Editing a nanobody against a bacterial DUF5679 domain-containing protein

The target, a bacterial DUF5679 domain-containing protein: MTKFDKKAMQKFNQIPDDMKAKILSNVYCSNCKDTVKIVEFTATTDRDDLLLSGKCAKCSKKIARLIEERLKV

The starting nanobody binder, numbered sequentially along its chain: QVQLQESGGGLVQAGGSLRLSCAASGFTISDYSMGWYRQAPGKEREFVAAISSRGRTNYADSVKGRFTISRDNAKNTVYLQMNSLKPEDTAVYYCAADRFTPGRAFLYWGQGTQVTVSS

Co-folded model of the target and the binder:
């Protein structure tokens, strides 16, 4: 894990477990045309946002989830 | 600019009650799930209560029957009524708002309010 990936993963892991579960389970997959679970993901930062890049649990196509997190201490 | 501002924290004796408020500005809470989380010194932030945009509530087992979450969309505010307080409830309480769309998750946090329950 690179320094940037480590910091991004640390920010993701600070999110409470119930919220992380929701974030991972409602990702849109354009191939399935449905919301799916993201698996085998990595995290990067884009300014203050977190980008999860991974695979659709149903079809294995690449999918992503952008997380806009604000007002974190 | 998005902001969540908690109020109503303080010092209270065990068995007492407090009511926390969380006022939102810069967005309307009507489409958001609203929640309360707490963090005691040396511990991870933990879930306390949530209320969905449709009004469904969910509570941590440790607070069921003692705490009640509510929302007032007209006032853009969410509340936590805390009854039968115990020293174990001592923590900083954070208000959170979340909303999930197909491409983006929105997660907003307040700065927290201290609740201290003395024995």
């Amino acid at each position: 894990m690179t320094k940037f990936d480590k910091k991004a993963m640390q920010k993701f892991n600070q999110i409470p477990d119930d919220m992380k579960a929701k974030i991972l389970s409602n990702v849109y997959c354009s191939n399935c045309k449905d919301t799916v679970k993201i698996v085998e993901f990595t995290a990067t930062t884009d300014r203050d946002d977190l980008l999860l890049s991974g695979k659709c649990a149903k079809c294995s196509k690449k999918i992503a989830r952008l997380i806009e997190e604000r007002l974190k201490v | 600019q998005v902001q969540l501002q908690e109020s109503g924290g303080g010092l209270v004796q065990a068995g007492g009650s407090l009511r926390l408020s969380c006022a939102a500005s810069g967005f309307t809470i009507s489409d958001y799930s609203m929640g309360w989380y707490r963090q005691a010194p040396g511990k991870e932030r933990e879930f306390v209560a949530a209320i969905s945009s449709r009004g469904r509530t969910n509570y941590a087992d440790s607070v069921k029957g003692r705490f009640t979450i509510s929302r007032d969309n007209a006032k853009n505010t969410v509340y936590l009524q805390m009854n039968s307080l115990k020293p174990e409830d001592t923590a900083v309480y954070y208000c959170a708002a979340d909303r999930f769309t197909p491409g983006r998750a929105f997660l907003y946090w307040g700065q927290g309010t201290q609740v201290t329950v003395s024995s």

Every structure and binding outcome here is a computational prediction, and none comes from an assay.

1. How would binding shift if the starting binder took on D98E/F100V/A105K? It is predicted to weaken greatly. In the binder's CDR3 loop, D98 rests against target M19, F100 against target K22 and I23, and A105 against target R65 and I67. The candidate has no reliable bound structure, so its new contacts are unknown, and no one edit can be blamed. The starting design remains the current lead.

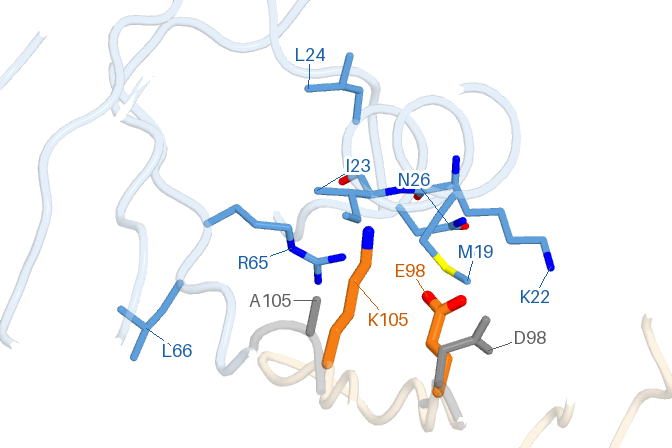
A105K and D98E, laid onto the earlier pose near target M19, I23 and R65, with old side chains gray, new ones orange and target residues blue. In every panel, a dashed line is a polar contact in that particular model; the text goes by what most predictions agree on, which may be fewer bonds.

2. Does F106K reduce the binder's affinity for the target? Yes, it sharply reduces the predicted affinity. Binder F106 lies against target E68, and with lysine there the complex can no longer be modelled with confidence. Lysine beside glutamate looks attractive on paper, but the broad aromatic ring apparently supplies something a flexible, charged chain cannot. F106 stays.

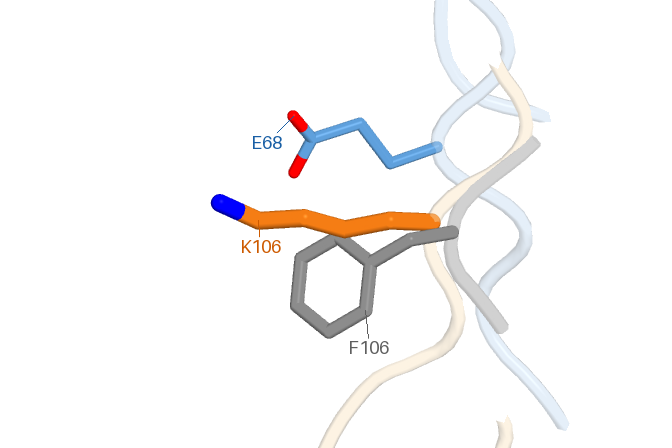
F106K, laid onto the earlier pose beside target E68.

3. It is a basic question, but what does F100E/A105L/L107K do to affinity? It lowers the computed affinity a great deal. Binder F100 and L107 cover partly hydrophobic surface, including target I23, I15 and M19, while A105 sits close against a target strand. No dependable pose emerges afterward. Burying two charges could be costly, as could crowding the strand, but these effects cannot be separated here. None of the edits is kept.

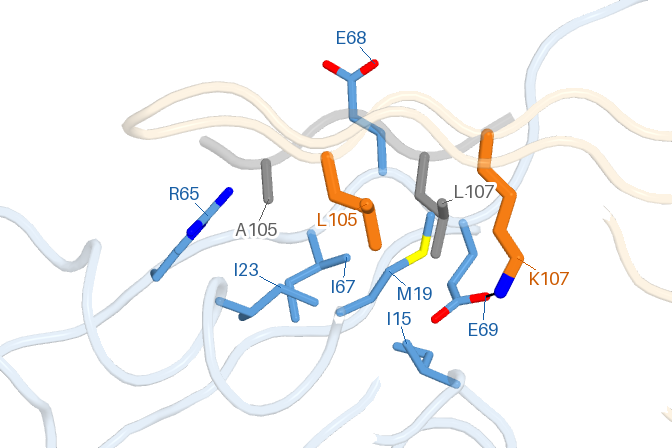
A105L and L107K, with target I15, M19, I67 and E69.

4. Would the L107N candidate outcompete the current lead for the target? No, it is predicted to lose by a wide margin. Binder L107 nestles against target I15, M19 and E69, and its backbone hydrogen-bonds to those of target E68 and R70. Asparagine could in principle make the same backbone bonds, yet the candidate finds no convincing placement. This suggests that the hydrophobic side chain matters, and L107 stays.

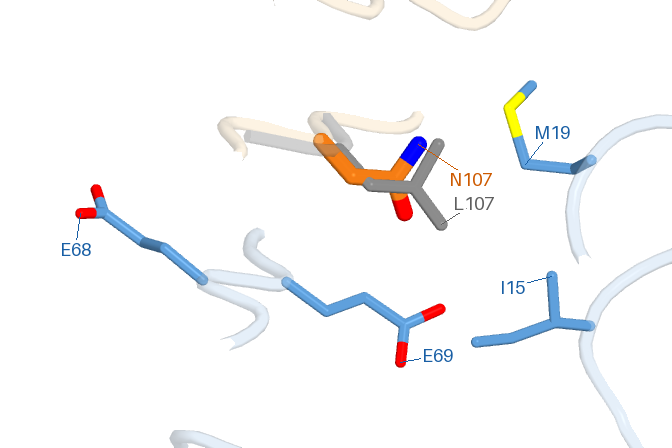
L107N, laid onto the earlier pose among target I15, M19, E68 and E69.

5. What is the binding outcome of D98I? A predicted improvement. Binder D98 touches only target M19, whereas isoleucine keeps that contact and also reaches target I23. Both are hydrophobic helix residues, so the likely benefit comes from covering them with a nonpolar side chain in place of a charge that prefers water. The D98I candidate becomes the current lead.

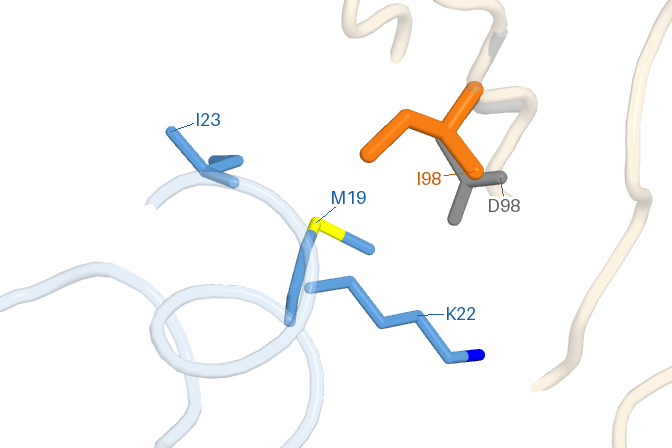
D98I, with target M19, K22 and I23.

6. Does T101Q do anything to binding at all? Yes, it weakens the modelled binding. Threonine and glutamine both make a hydrogen bond to target R65 through the backbone, but binder R104 loses its own backbone hydrogen bond to that residue. The cost may therefore be indirect, arising from a change in the loop's shape. T101 stays.

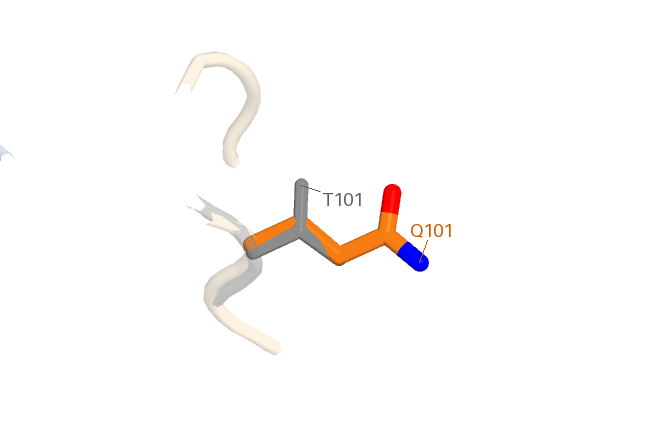
T101Q, with no target residue close enough to be drawn.

7. How would binding shift if the binder took on T57I? It is expected to stay about the same. Binder position 57 lies in CDR2, where neither threonine nor isoleucine makes lasting contact with the target, so the added hydrophobic surface presumably has nothing to work on. The current lead is unchanged.

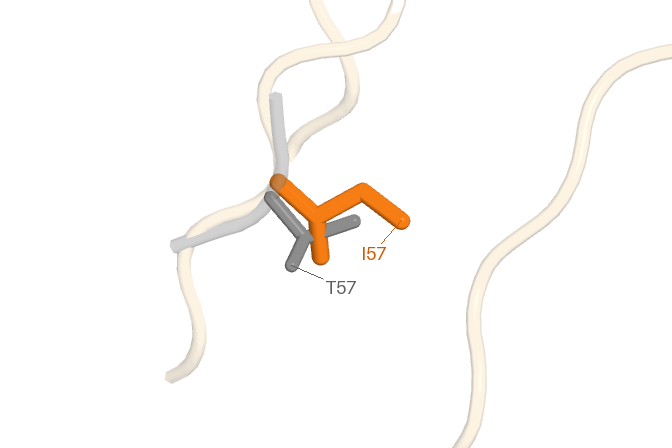
T57I, with no target residue near enough to show.

8. Does A50Y/R104L/Y108F reduce affinity, or raise it? It reduces the predicted affinity. In the binder, Y50 rests on target K22, which alanine only grazes, and F108 preserves the contact with target R70. Binder L104 lies along target L66, I67 and E68 but gives up arginine's salt bridges to target D49 and E68. Binder G103 also loses its backbone bond to target L66, and binder A105 its contact with target R65. The missing charge is a plausible cause, though it is not isolated. The candidate is set aside.

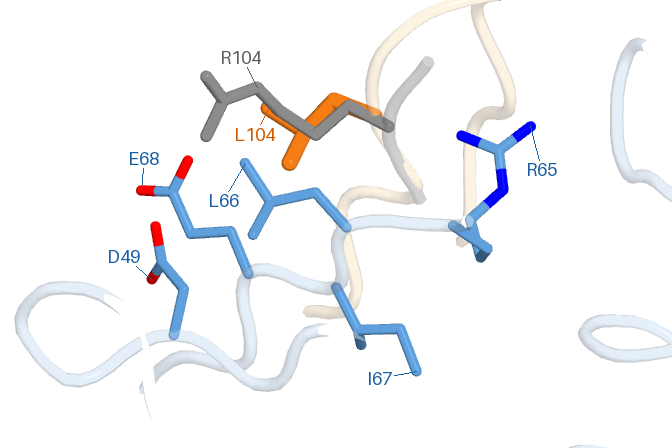
R104L, with target D49, L66, I67 and E68.

9. What does F100D/A105I do to affinity for the target? It lowers the computed affinity. Binder D100 trades the ring's packing against target K22, I23 and N26 for a hydrogen bond to N26 and a salt bridge to target R65. Binder I105 keeps its backbone bonds and touches target I23 in place of R65. Elsewhere, binder I98 loses target I23, binder R104 loses its bond to target R65, and binder E44 approaches the like-charged target D17. The new polar contacts seem not to repay these costs, and neither edit is kept.

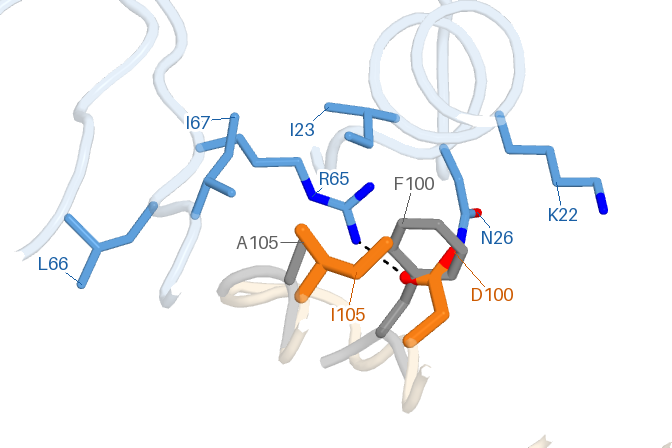
A105I and F100D, with target K22, I23, N26, R65 and I67.

10. Would the I98G/F100Y/T101G candidate outcompete the current lead? No, it is predicted to fall far behind. Binder I98 and F100 normally cover the target helix around M19 and I23, but this candidate yields no trustworthy complex. Two new glycines remove side chains and may loosen the loop, although their share cannot be separated from the tyrosine's. The current lead stands.

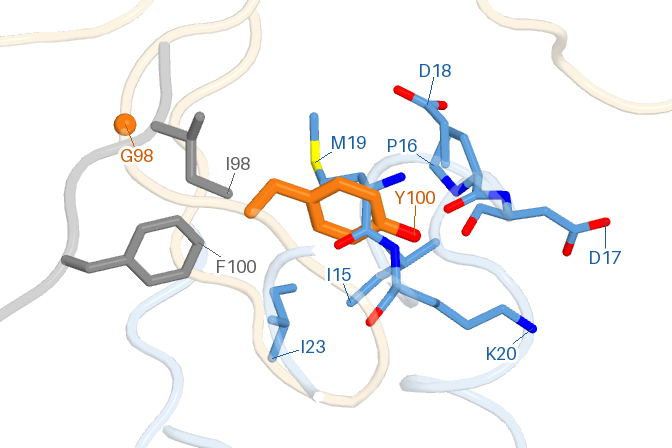
F100Y and I98G, laid onto the earlier pose near target I15, M19 and I23.

11. What is the binding outcome of F100Y alone? A predicted reduction. Tyrosine meets the same target residues as phenylalanine: K22, I23 and N26. Binder P102 even gains a backbone bond to target Y28, but binder R45, I98 and R104 lose their contacts with target P16, I23 and D49, respectively. Accommodating the extra hydroxyl may shift how the binder sits. F100 stays.

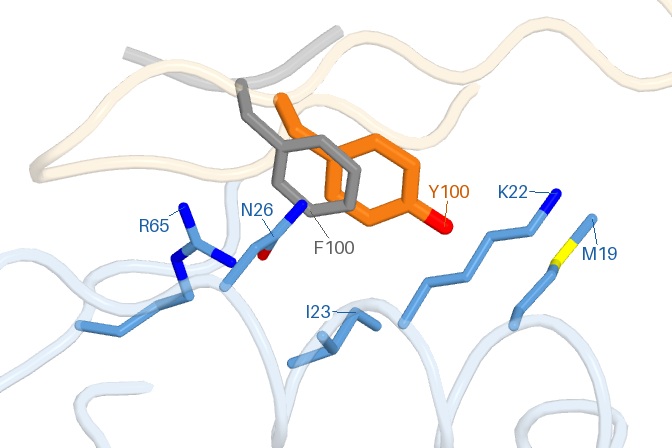
F100Y, with target K22, I23 and N26.

12. Does A96F/G103Y/A105H do anything to binding? Yes, it greatly weakens the modelled binding. Binder F96 makes fuller contact with target M19, H105 adds packing and a hydrogen bond to target N26, and Y108 reaches target E68. However, binder position 103 swaps its backbone bond with target L66 for one with R65, while binder F47, I98 and R104 lose contacts with target D18, I23 and R65, respectively. Three bulkier side chains may disturb the overall fit even as they add local contacts. None is kept.

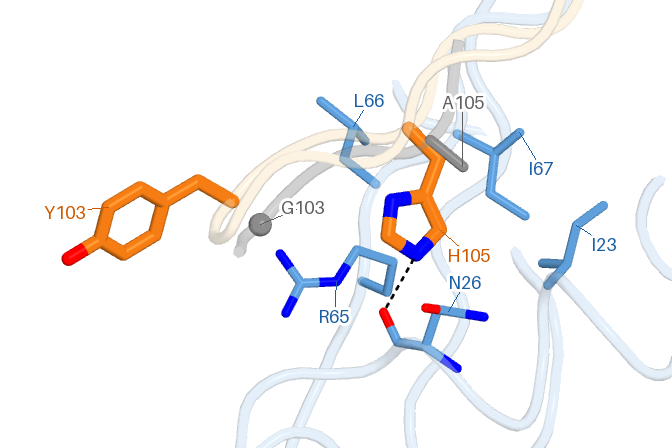
A105H and G103Y, with target N26, R65, L66 and I67.

13. How would binding shift if the binder took on L107K alone? It is expected to weaken drastically. Leucine fits against target I15, M19 and E69, whereas lysine leaves the binder without a credible pose, despite the nearby glutamate. Together with L107N, this points to a site that needs hydrophobic packing more than a polar or charged partner. L107 stays.

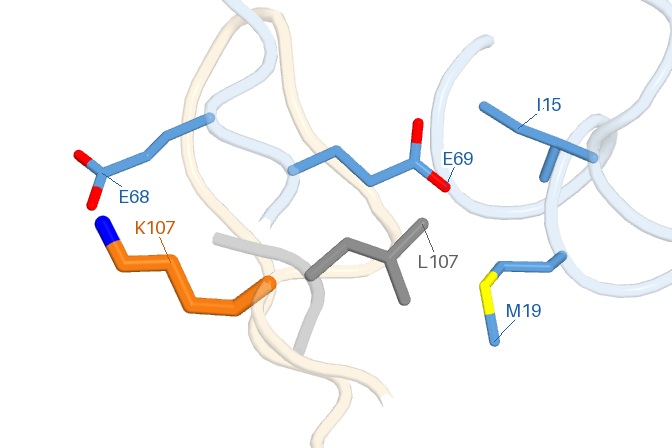
L107K, laid onto the earlier pose among target I15, M19, E68 and E69.

14. Does F100Y/T101G/P102S raise or reduce affinity? It reduces the predicted affinity. Binder Y100 keeps target K22 and I23 but loses N26, and binder G101 retains the backbone bond to target R65. Binder S102 replaces proline's packing against target Y28 with a backbone hydrogen bond. Binder R45, F47 and R104 also lose contacts with target P16, D18 and R65, respectively. Since F100Y is unfavorable by itself, the effect of the other edits is unclear. The current lead stands.

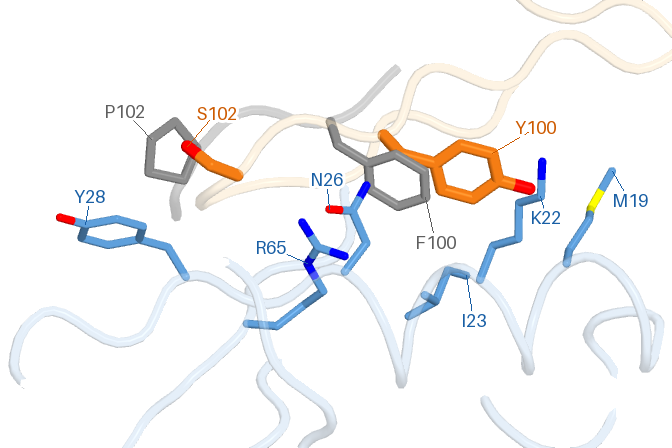
F100Y and P102S, with target K22, I23, N26 and Y28.

15. To ask the basic question again, what does A105F/F106Y/Y108D do to affinity? It cuts the computed affinity severely. The three original binder residues line the target strand, touching its R65, I67, E68 and R70, and no reliable complex is found once they change. A ring at binder position 105 may crowd the strand, and aspartate at 108 may repel target E68, but neither idea is tested separately. The candidate is dropped.

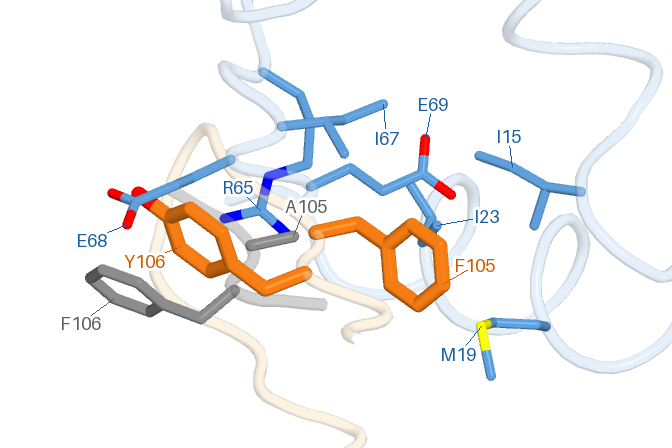
A105F and F106Y, laid onto the earlier pose near target R65, I67 and E68.

16. Would the F100W/R104S candidate outcompete the current lead? No, it is predicted to lose heavily. Tryptophan enlarges the ring that meets target K22, I23 and N26, while serine cannot form arginine's salt bridges to target D49 and E68. Either change could be responsible, and the bound arrangement is too uncertain to say which. Neither is kept.

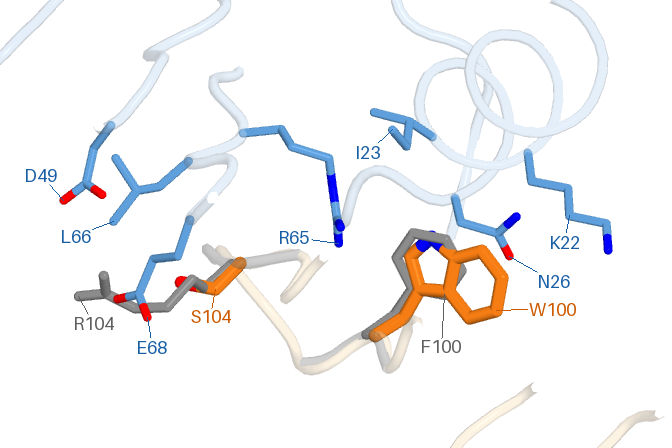
F100W and R104S, with target K22, I23, D49 and E68.

17. What is the binding outcome of T57I/G103D? A predicted improvement. Binder I57 still makes no lasting target contact and is neutral alone, which points to G103D. Yet aspartate only brushes target R65 and L66 and loses glycine's backbone bond to L66, while binder A105 stops touching target R65. These contacts do not explain the gain, although a longer-range attraction to the positive R65 is possible. Both edits join D98I in the current lead.

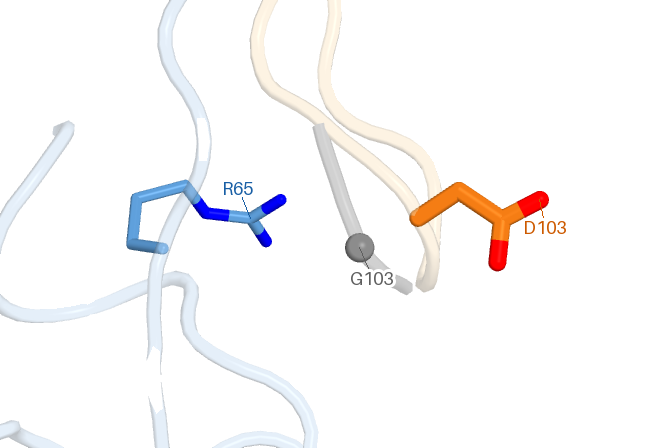
G103D, beside target R65.

18. Does A50Y/D103E/R104K do anything to binding at all? Yes, it strengthens the modelled binding. Binder Y50 settles against target K22, which alanine hardly reaches, and binder E103 stays at the fringe of target R65 and L66. Binder K104 keeps arginine's salt bridge to target E68, packs against that residue, and adds a bridge to target D49. Binder A105 also regains target R65. No single edit can take the credit, and all three carry forward.

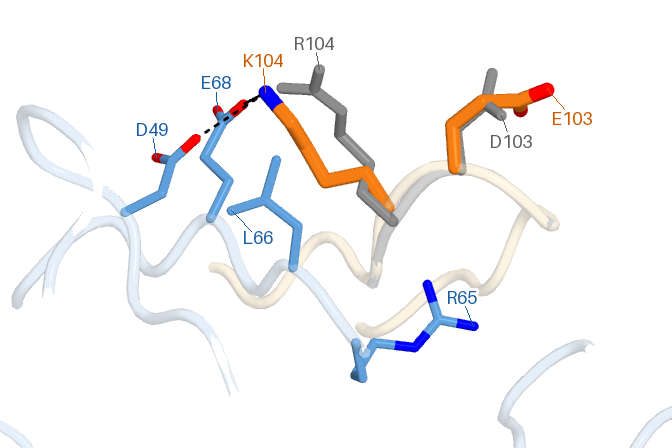
R104K and D103E, with target D49, R65, L66 and E68.

The best design overall carries A50Y/T57I/D98I/G103E/R104K and is predicted to bind far better than the start: QVQLQESGGGLVQAGGSLRLSCAASGFTISDYSMGWYRQAPGKEREFVAYISSRGRINYADSVKGRFTISRDNAKNTVYLQMNSLKPEDTAVYYCAAIRFTPEKAFLYWGQGTQVTVSS

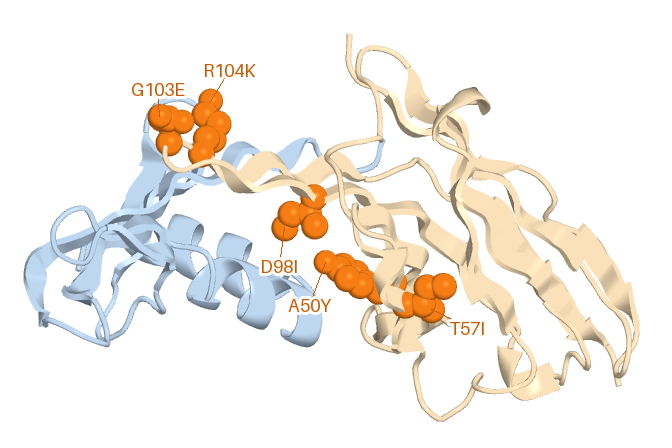
The whole final complex, with the target pale blue, the binder pale orange and the side chains that differ from the start as orange spheres.

For this target, the predictions favor a CDR3 that pairs with a strand while covering the hydrophobic surface beside it. Binder A105 and L107, together with framework W109, make backbone hydrogen bonds to target L66, E68 and R70. Nonpolar side chains at binder I98, F100 and L107 cover target I15, M19 and I23, and the ring of binder F106 lies on target E68. Single edits support all four of these choices. In the binder's framework, Y37, R45 and F47 meet the target around P16 and D18, though no candidate varies them.

The predictions also favor a positive side chain at binder position 104, facing target D49 and E68, and an acidic one at binder position 103, near target R65. Binder Y50 fits against target K22, but it appears in both a gain and a loss. These readings are less certain because they rest on combined edits.

On the binder, the predictions argue against polar or charged residues at 107, lysine at 106, tyrosine at 100 and glutamine at 101. Every candidate that enlarges A105 or removes the positive charge at 104 also fares worse, always alongside other edits, so keeping the first small and the second positive is the cautious choice.